Researcher: The target is a YlxR family protein from a Chloroflexota bacterium: MTSSHQRPKHIPTRMCISCRSTGAKRGLVRVVRTAEGRVAIDITGKRNGRGAYLCSNPSCWTTALERTSIQSALRLSTFTEEDRATLTSFARTLTLEQPMTSGDVSTRQHGG

The starting nanobody, numbered sequentially along its chain, is: QVQLVESGGGLVQAGASLRLSCAASGSIFDDPFIAMGWYRQAPGKQRELVAAINVGFGLTNYADSVKGRFTISRDRAKNMVYLQMNSLKPEDTAVYYCNFRKASGPDVSASWGQGTQVTVSS

The predicted pose of the binder on its target:
């Protein structure tokens, strides 16, 4: 019994599906297709399922969400609006510029 | 409701270093949709972003004026975010505010600390 046909011990180069950056300077975020066919952000890098990578540049997320890059990379049967909204919300945490002092009115938790 | 407690401000001379801390209430580092950051406001100026971090991934972002001098970091176990400020200049004088934002399908919620003064003398 041999498993040696799967002997590449080095990991293939991970690249952003939008810009092909390897993440040496900014890191890559893994998105994963779950067993239910949903799309999730994979914080640990260990979630089961087919994965794809995007760098932390918000424009790469915009491009991927406007095109079929994520659907193709994850081989999705469907890409629900709920899953798209999840990825859009995550991308907003990566904003390079945040002039959010006047437009971010929360409810009354802290009084502003 | 996330509460933010800032500390570490003070008066220092140009060229010195200072470390700001922001303690957040609640369990925030399990959520990849949370960003925290530091903003500053000098008298007569608009509040501006200094540094931000996605706290779940540790991905960071900086204003051009502070790149190479300031470092934002997090400590997941302590629910803390830090701003290490090196090579301080008089232009860095401002009130520094810790900010919390959660971006999710509902409306974006945001919380601010009360601010800590940093004064850099020449």
């Amino acid at each position: 019994m041999t498993s040696s046909h799967q002997r590449p011990k080095h990991i293939p180069t991970r690249m952003c599906i939008s810009c092909r950056s390897t993440g040496a300077k900014r890191g890559l975020v893994r998105v994963v297709r779950t067993a239910e066919g949903r799309v999730a952000i994979d914080i640990t890098g260990k979630r089961n399922g087919r994965g794809a990578y995007l760098c932390s540049n918000p424009s790469c997320w915009t491009t991927a969400l406007e095109r079929t890059s994520i659907q193709s990379a994850l081989r999705l049967s469907t890409f629900t609006e709920e899953d798209r909204a999840t990825l859009t919300s995550f991308a907003r945490t990566l904003t390079l510029e945040q002039p959010m002092t006047s437009g971010d009115v929360s409810t009354r938790q802290h009084g502003g | 409701q996330v509460q933010l407690v800032e500390s570490g401000g003070g008066l220092v001379q140009a060229g010195a270093s200072l470390r700001l801390s922001c303690a957040a209430s609640g369990s925030i580092f399990d959520d990849p949709f949370i960003a925290m950051g530091w903003y500053r406001q000098a008298p007569g100026k608009q509040r501006e972003l200094v540094a931000a971090i996605n706290v779940g991934f540790g991905l960071t972002n900086y204003a051009d004026s502070v790149k190479g001098r300031f470092t934002i970091s997090r400590d997941r176990a302590k629910n803390m975010v830090y701003l290490q400020m090196n090579s301080l200049k008089p232009e860095d004088t401002a009130v520094y505010y810790c900010n919390f934002r959660k971006a999710s399908g509902p409306d974006v919620s945001a919380s601010w600390g009360q601010g800590t003064q940093v004064t850099v003398s020449s």

Modeller: All structures and outcomes here are computed, and none has experimental confirmation.

Researcher: The nanobody's Asn61, in CDR2, rests on target Leu96, and its Ser104, in CDR3, grazes target Ser89. Do Asn61Tyr and Ser104Pro strengthen or weaken the complex?

Modeller: They weaken it greatly in the prediction, and no reliable pose emerges. Tyrosine may crowd the site, or proline may distort the loop.

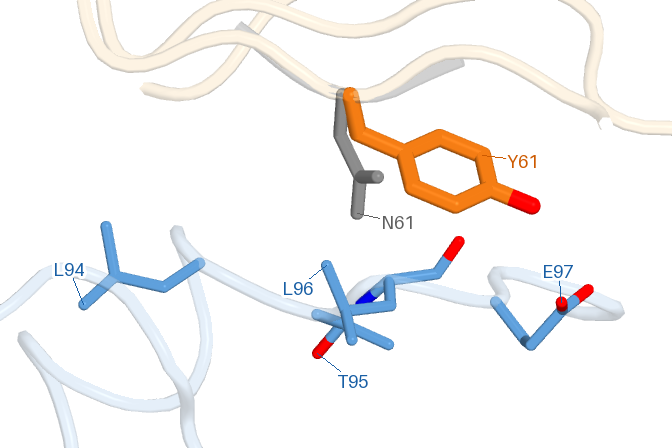
Asn61Tyr is overlaid on the earlier pose near target Leu94 to Glu97, with the old side chain gray, the new one orange and target residues blue. These views use one predicted model apiece and draw its polar contacts as dashes; a bond that most other predictions lack is treated as absent in the text.

Researcher: Ala52 in CDR2 has no lasting contact, and Ala110 in CDR3 brushes target Ser106. With Ala52Ser and Ala110Glu, would binding get stronger?

Modeller: Yes, it is predicted to, and this variant becomes the current lead. The pose shifts, Ser52 grazes target Leu96, and Glu110 finds no stable partner. Such light contacts don't explain the gain.

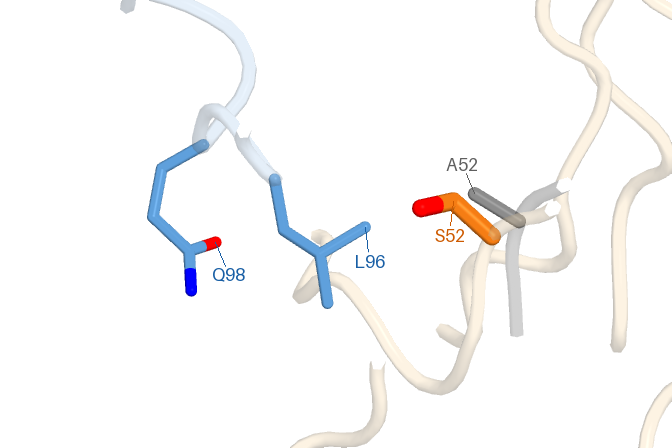
Ala52Ser is shown with target Leu96 and Gln98.

Researcher: Asp30 in CDR1 skims target Ile43. Should I expect Asp30Asn to boost binding?

Modeller: No, expect about the same. Asparagine skims Ile43 too, so the charge probably matters little here. The current lead stays.

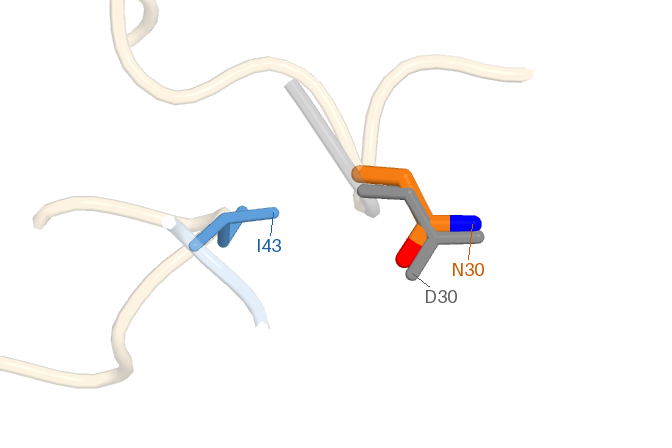
Asp30Asn appears beside target Ile43.

Researcher: Ala103 in CDR3 sits against Ser89 on the target's helix. Is binding lost with Ala103Phe?

Modeller: No, a large gain is predicted, making this the current lead. Phenylalanine covers target Ser89, Arg92 and Thr93, and the nanobody's Arg101 gains a hydrogen bond to the backbone of target Gln98. The broad ring probably buries helix surface that a methyl group cannot reach.

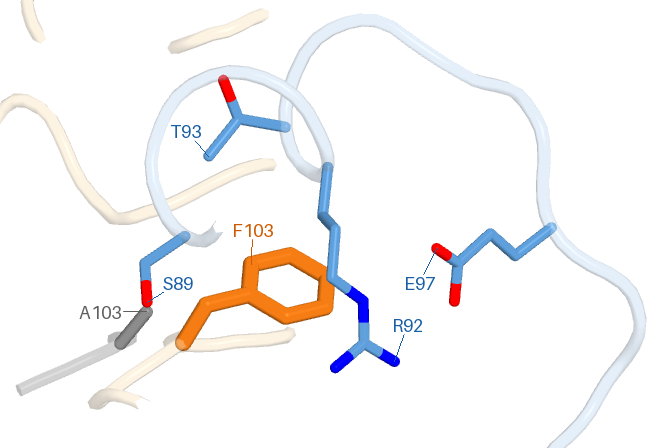
Ala103Phe is shown with target Ser89, Arg92, Thr93 and Glu97.

Researcher: Take Ile34Ala with Phe103Val. Ile34 in CDR1 grazes target Thr93, while Phe103 spans that helix patch. Gain, loss, or wash?

Modeller: A large predicted loss. Ala34 still grazes Thr93, but Val103 reaches only Ser89 and Arg92. Reduced coverage may be responsible, though shrinking Ile34 could also loosen CDR1.

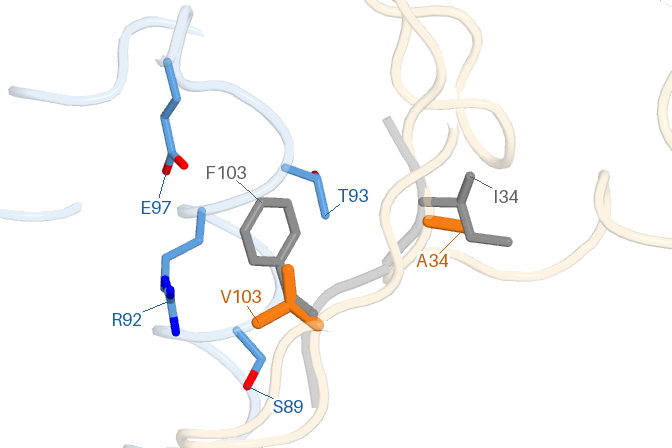
Phe103Val and Ile34Ala appear with target Ser89, Arg92, Thr93 and Glu97.

Researcher: In CDR2, Ser52 now lies against target Leu96, and Asn54 hydrogen-bonds to target Thr93. Do Ser52Arg and Asn54Gln strengthen or weaken the complex?

Modeller: Neither, by prediction, so they aren't kept. Arg52 hydrogen-bonds to the backbone of target Thr95. Gln54 keeps the Thr93 bond and also meets target Phe90 and Leu94. Its similar amide may do asparagine's job, with the added contacts offset by the cost of ordering longer side chains.

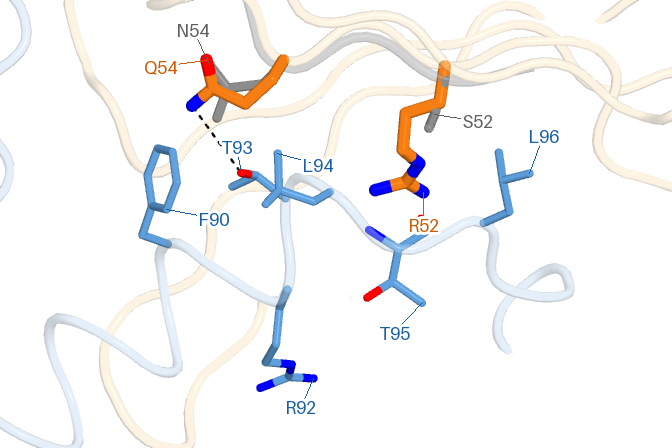
Asn54Gln and Ser52Arg are shown with target Phe90 and Arg92 to Leu96.

Researcher: Asn54 holds target Thr93, while Pro106 in CDR3 has no regular partner. Would Asn54Arg with Pro106Lys bind more strongly?

Modeller: No, modelled binding weakens sharply. Arg54 keeps the hydrogen bond, meets target Phe90 and forms a salt bridge with target Glu97, while Lys106 stays unengaged. But the pose shifts, and despite some new contacts, the nanobody's Ala35, Leu49 and Leu59 lose their packing on target Thr93, Leu96 and Leu94, respectively. That disruption may outweigh the salt bridge.

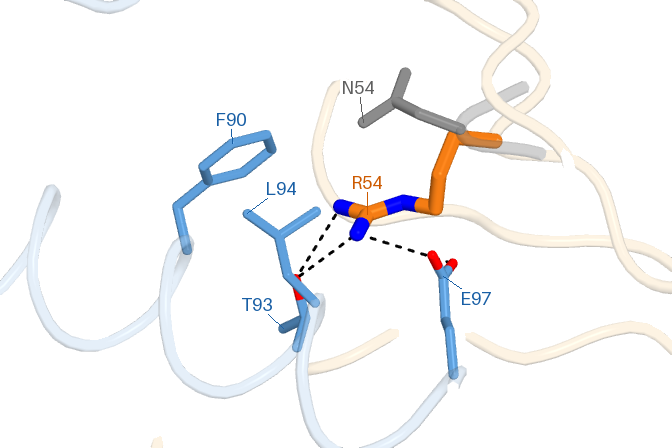
Asn54Arg appears with target Phe90, Thr93, Leu94 and Glu97.

Researcher: Asp30 and Ile34 lightly touch target Ile43 and Thr93, respectively. Should I expect a boost from Asp30Glu and Ile34Leu?

Modeller: No, expect a decline. Both light contacts persist, so the interface offers no explanation. Isoleucine's shape may help support CDR1.

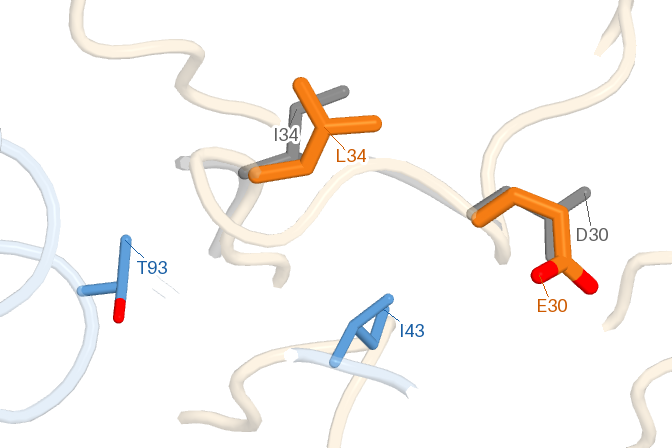
Ile34Leu and Asp30Glu are shown with target Ile43 and Thr93.

Researcher: Phe103 covers the target helix, and Val108, also in CDR3, rests on target Met100. Is binding lost with Phe103Asp and Val108Phe?

Modeller: Yes, predicted binding falls steeply. Asp103 trades the ring's packing for a salt bridge with target Arg92, Phe108 finds no lasting contact, and Arg101 loses its bond to target Gln98. An exposed charge pair probably repays little of that.

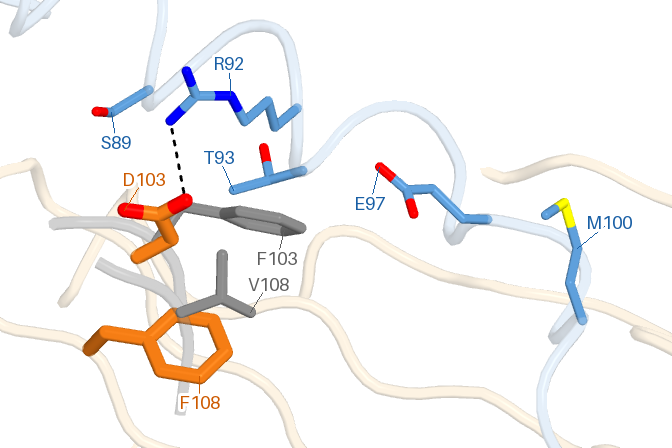
Phe103Asp and Val108Phe appear with target Ser89, Arg92, Thr93, Glu97 and Met100.

Researcher: Phe57 in CDR2 nestles against target Val29, Ile41, Ile43 and Phe90. Is Phe57Leu a gain, loss, or wash?

Modeller: A predicted wash, so Phe57 stays. Leucine retains only Ile43 and Phe90, which suggests that a sizeable hydrophobic group suffices on this greasy patch.

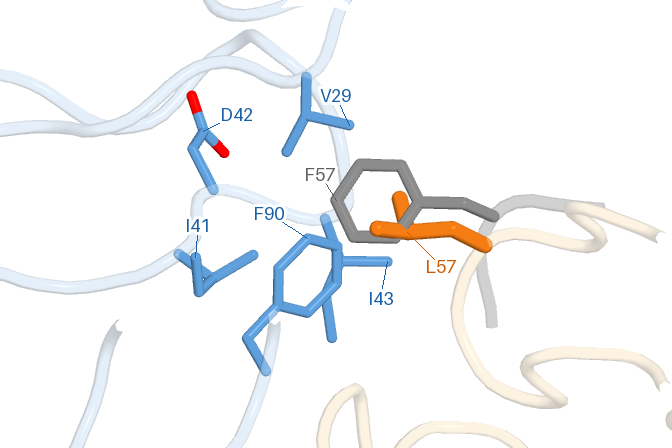
Phe57Leu is shown with target Val29, Ile41, Asp42, Ile43 and Phe90.

Researcher: Asp30 brushes target Ile43, and Phe103 lies across the helix. Do Asp30Val and Phe103Ser strengthen or weaken the complex?

Modeller: They weaken it substantially in the model. Val30 still brushes Ile43, while Ser103 keeps target Ser89 and Arg92 but misses Thr93. Arg92 gains packing from the nanobody's Val108 and a hydrogen bond from its Gly105 backbone, apparently too little to replace the ring.

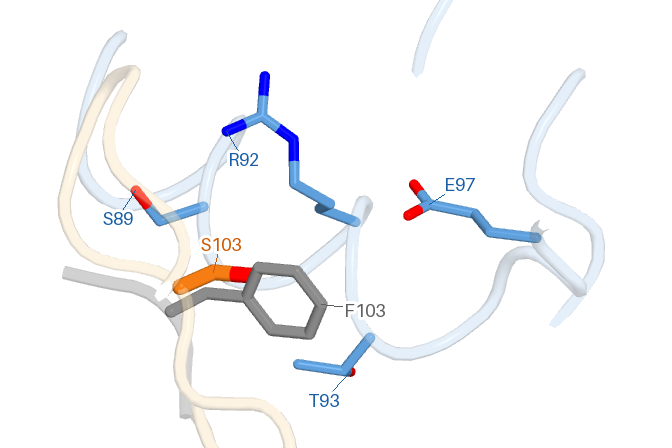
Phe103Ser appears with target Ser89, Arg92, Thr93 and Glu97.

Researcher: Phe33 in CDR1 contacts target Ile41, Thr86, Ser89 and Phe90, and the backbone of Gly105 in CDR3 hydrogen-bonds to Ser89. Would Phe33Asp with Gly105Leu bind more strongly?

Modeller: No, predicted binding is far weaker, with no trustworthy pose. A carboxylate probably suits that largely nonpolar site poorly, and leucine may disallow glycine's backbone shape. Either could be responsible.

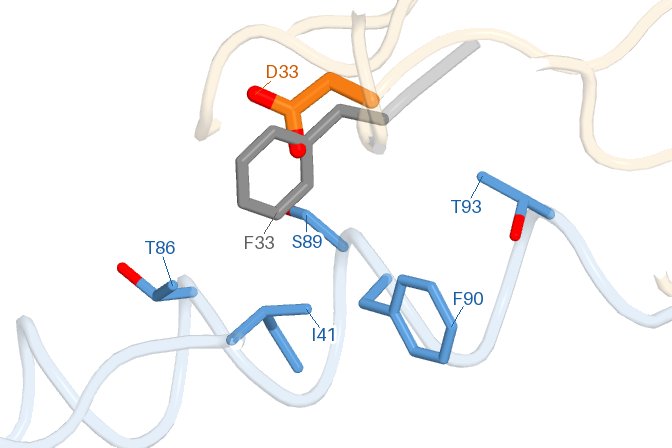
Phe33Asp is overlaid on the earlier pose with target Ile41, Thr86, Ser89, Phe90 and Thr93.

Researcher: Asn54 both packs against target Thr93 and hydrogen-bonds to it. Should I expect Asn54Leu alone to boost binding?

Modeller: No, expect a large decline. Leucine touches target Phe90 and Thr93 but cannot make the hydrogen bond. A few contacts form elsewhere, while Ala35, Leu49 and Leu59 lose theirs with target Thr93, Leu96 and Ser56. Given the glutamine and arginine variants, a neutral amide seems to seat the nanobody best.

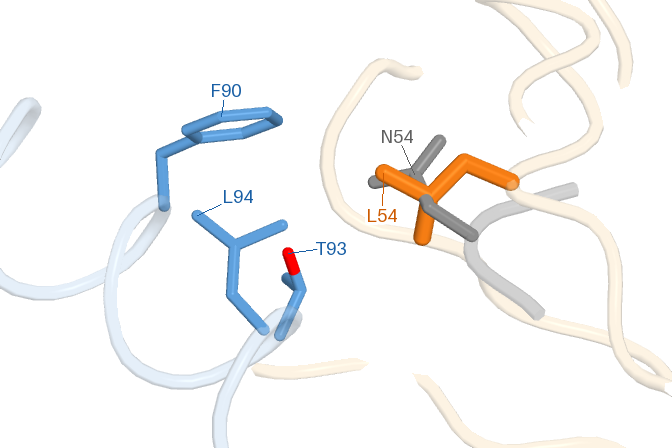
Asn54Leu is shown with target Phe90, Thr93 and Leu94.

Researcher: Phe103 covers target Ser89, Arg92 and Thr93, while Pro106 sits free. Is binding lost with Phe103Tyr and Pro106Trp?

Modeller: No, it's preserved in the prediction, and the current lead stands. Tyr103 keeps all those contacts and hydrogen-bonds to target Glu97, while Trp106 meets target Ala85 and Thr88. The retained ring probably matters most, since the additions bring no net benefit.

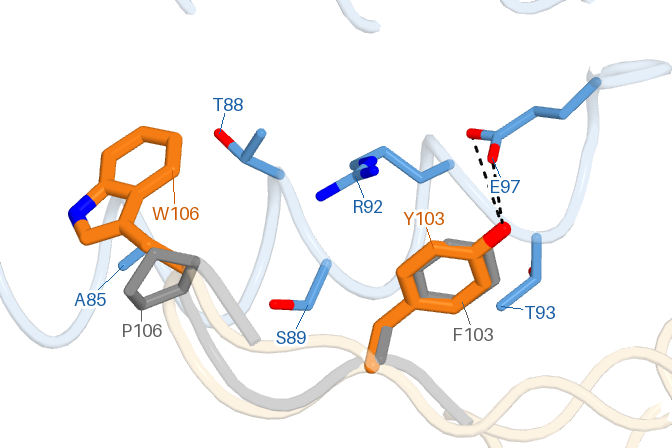
Phe103Tyr and Pro106Trp appear with target Ala85, Thr88, Ser89, Arg92, Thr93 and Glu97.

Researcher: Phe57 fills the target's hydrophobic patch and Phe103 covers its helix. Are Phe57Val and Phe103Leu a gain, loss, or wash?

Modeller: A computed loss. Val57 retains only target Phe90, and Leu103 misses target Thr93. Both remain hydrophobic, so size and shape probably matter too, though their separate costs are unknown.

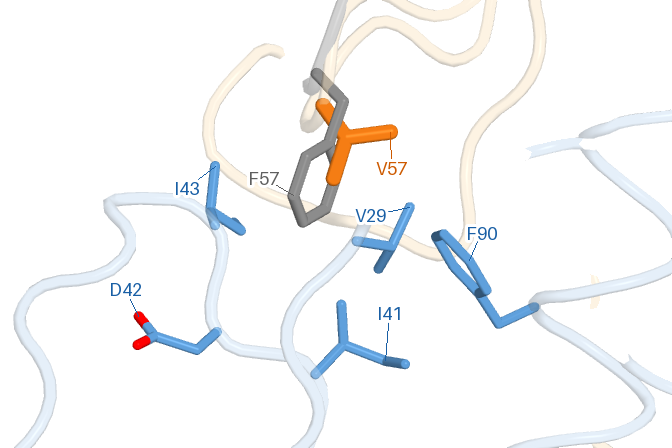
Phe57Val is shown with target Val29, Ile41, Asp42, Ile43 and Phe90.

Researcher: Phe33 sits between target Ile41 and the helix, and Arg101 in CDR3 bonds to the backbone of target Gln98. Do Phe33Gly and Arg101His strengthen or weaken the complex?

Modeller: They weaken predicted binding severely, leaving no dependable pose. Glycine probably leaves the ring's site empty, although histidine may contribute.

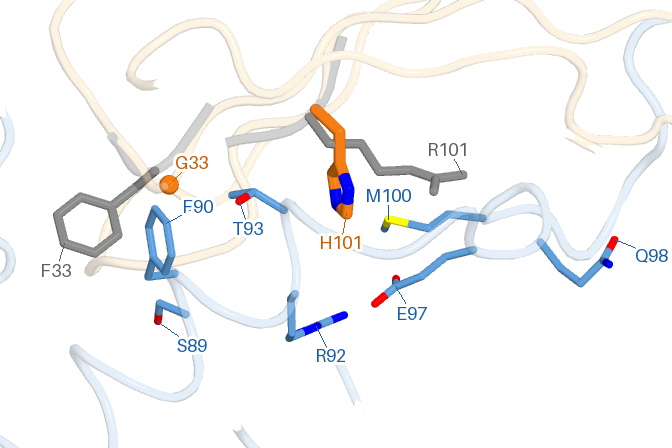
Arg101His and Phe33Gly are overlaid on the earlier pose with target Ser89, Phe90, Arg92, Thr93, Glu97, Gln98 and Met100.

Researcher: Phe103 lies on the helix and Val108 on target Met100. Would Phe103Ala with Val108Ile bind more strongly?

Modeller: No, modelled binding drops a long way. Ala103 touches only target Ser89, Ile108 moves to target Arg92, and Asn54 loses its packing against target Thr93. This undoes Ala103Phe, which probably accounts for much of the loss.

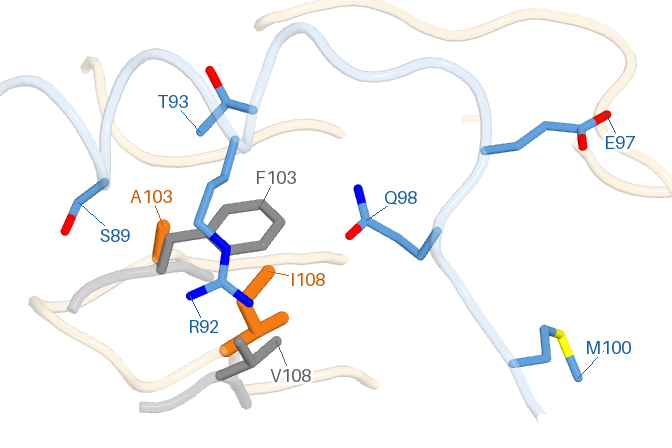
Phe103Ala and Val108Ile appear with target Ser89, Arg92, Thr93, Glu97, Gln98 and Met100.

Researcher: Ile34 grazes target Thr93, while Asn61 contacts target Leu96 and hydrogen-bonds to the backbone of target Leu94. Should I expect a boost from Ile34Ser and Asn61Ser?

Modeller: No, expect a steep decline. Ser34 still grazes Thr93, and Ser61 keeps Leu96 but loses the hydrogen bond, perhaps being too short. Every variant replacing Ile34 also fares worse, though always alongside another change.

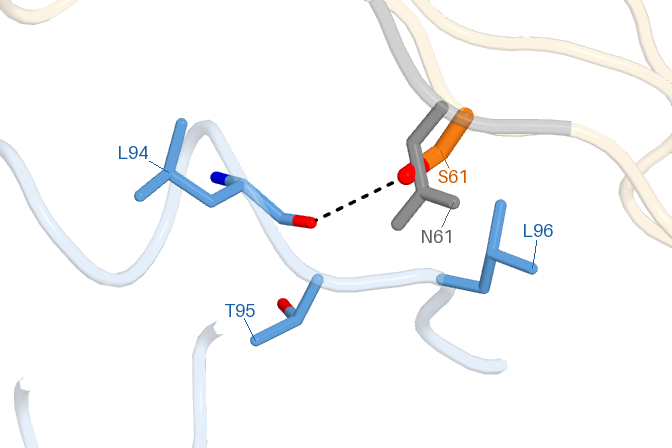
Asn61Ser is shown with target Leu94, Thr95 and Leu96.

Researcher: Gly56 in CDR2 skims target Ile43, and Arg101 bonds to the backbone of target Gln98. Is binding lost with Gly56Ala and Arg101Asn?

Modeller: No, a gain is predicted, and this becomes the current lead. Ala56 has no persistent contact, and Asn101 gives up the Gln98 bond to rest against target Leu96. The shorter side chain may let that loop settle closer, or alanine may stiffen CDR2.

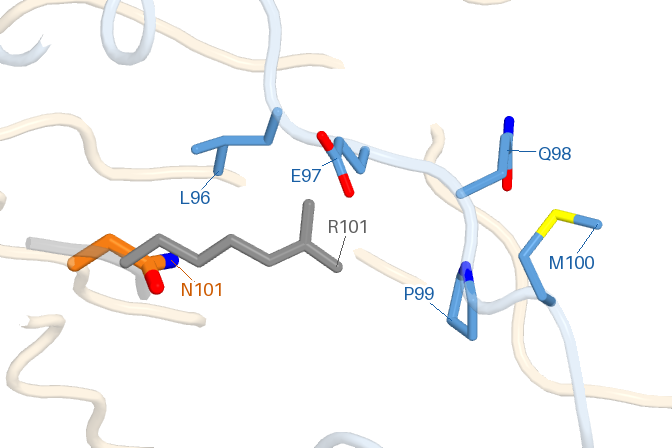
Arg101Asn appears with target Leu96 to Met100.

Researcher: Which design is best overall?

Modeller: That one, predicted to bind far better than the start, with a confidently modelled interface. It carries Ala52Ser, Gly56Ala, Arg101Asn, Ala103Phe and Ala110Glu: QVQLVESGGGLVQAGASLRLSCAASGSIFDDPFIAMGWYRQAPGKQRELVASINVAFGLTNYADSVKGRFTISRDRAKNMVYLQMNSLKPEDTAVYYCNFNKFSGPDVSESWGQGTQVTVSS

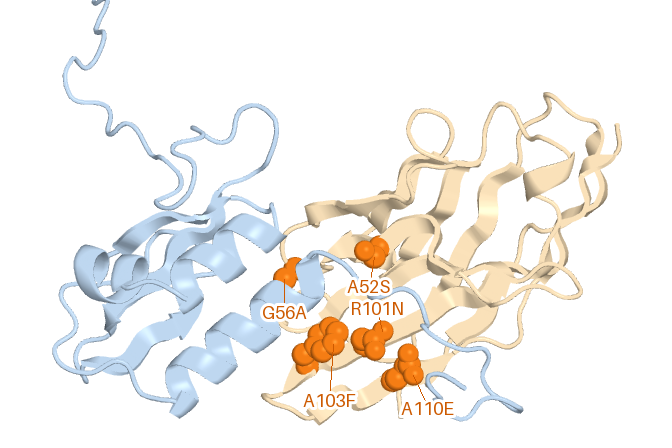
The final complex shows the target in pale blue, the nanobody in pale orange and the changed side chains as orange spheres.

Researcher: What does this target want from a binder?

Modeller: The predictions favor an aromatic ring at nanobody position 103, across target Ser89, Arg92 and Thr93. They favor keeping Phe33 near target Ile41 and Phe90, a sizeable hydrophobic residue at 57 against target Ile43 and Phe90, and a neutral amide at 54 bonding to target Thr93.

In the target's adjoining loop, Leu96 is surrounded by the nanobody's Ala35, Tyr39, Leu49, Ser52, Asn101 and Phe103. Hydrogen bonds secure that loop, from Asn61 to target Thr95, Tyr39 to the target's Glu97 backbone, and the Leu49 backbone to target Gln98.

The predictions disfavor nonaromatic residues at 103, leucine at 54, and salt bridges bought at the expense of packing. They also suggest leaving Phe33, Ile34 and Asn61 alone, though that evidence comes only from paired changes.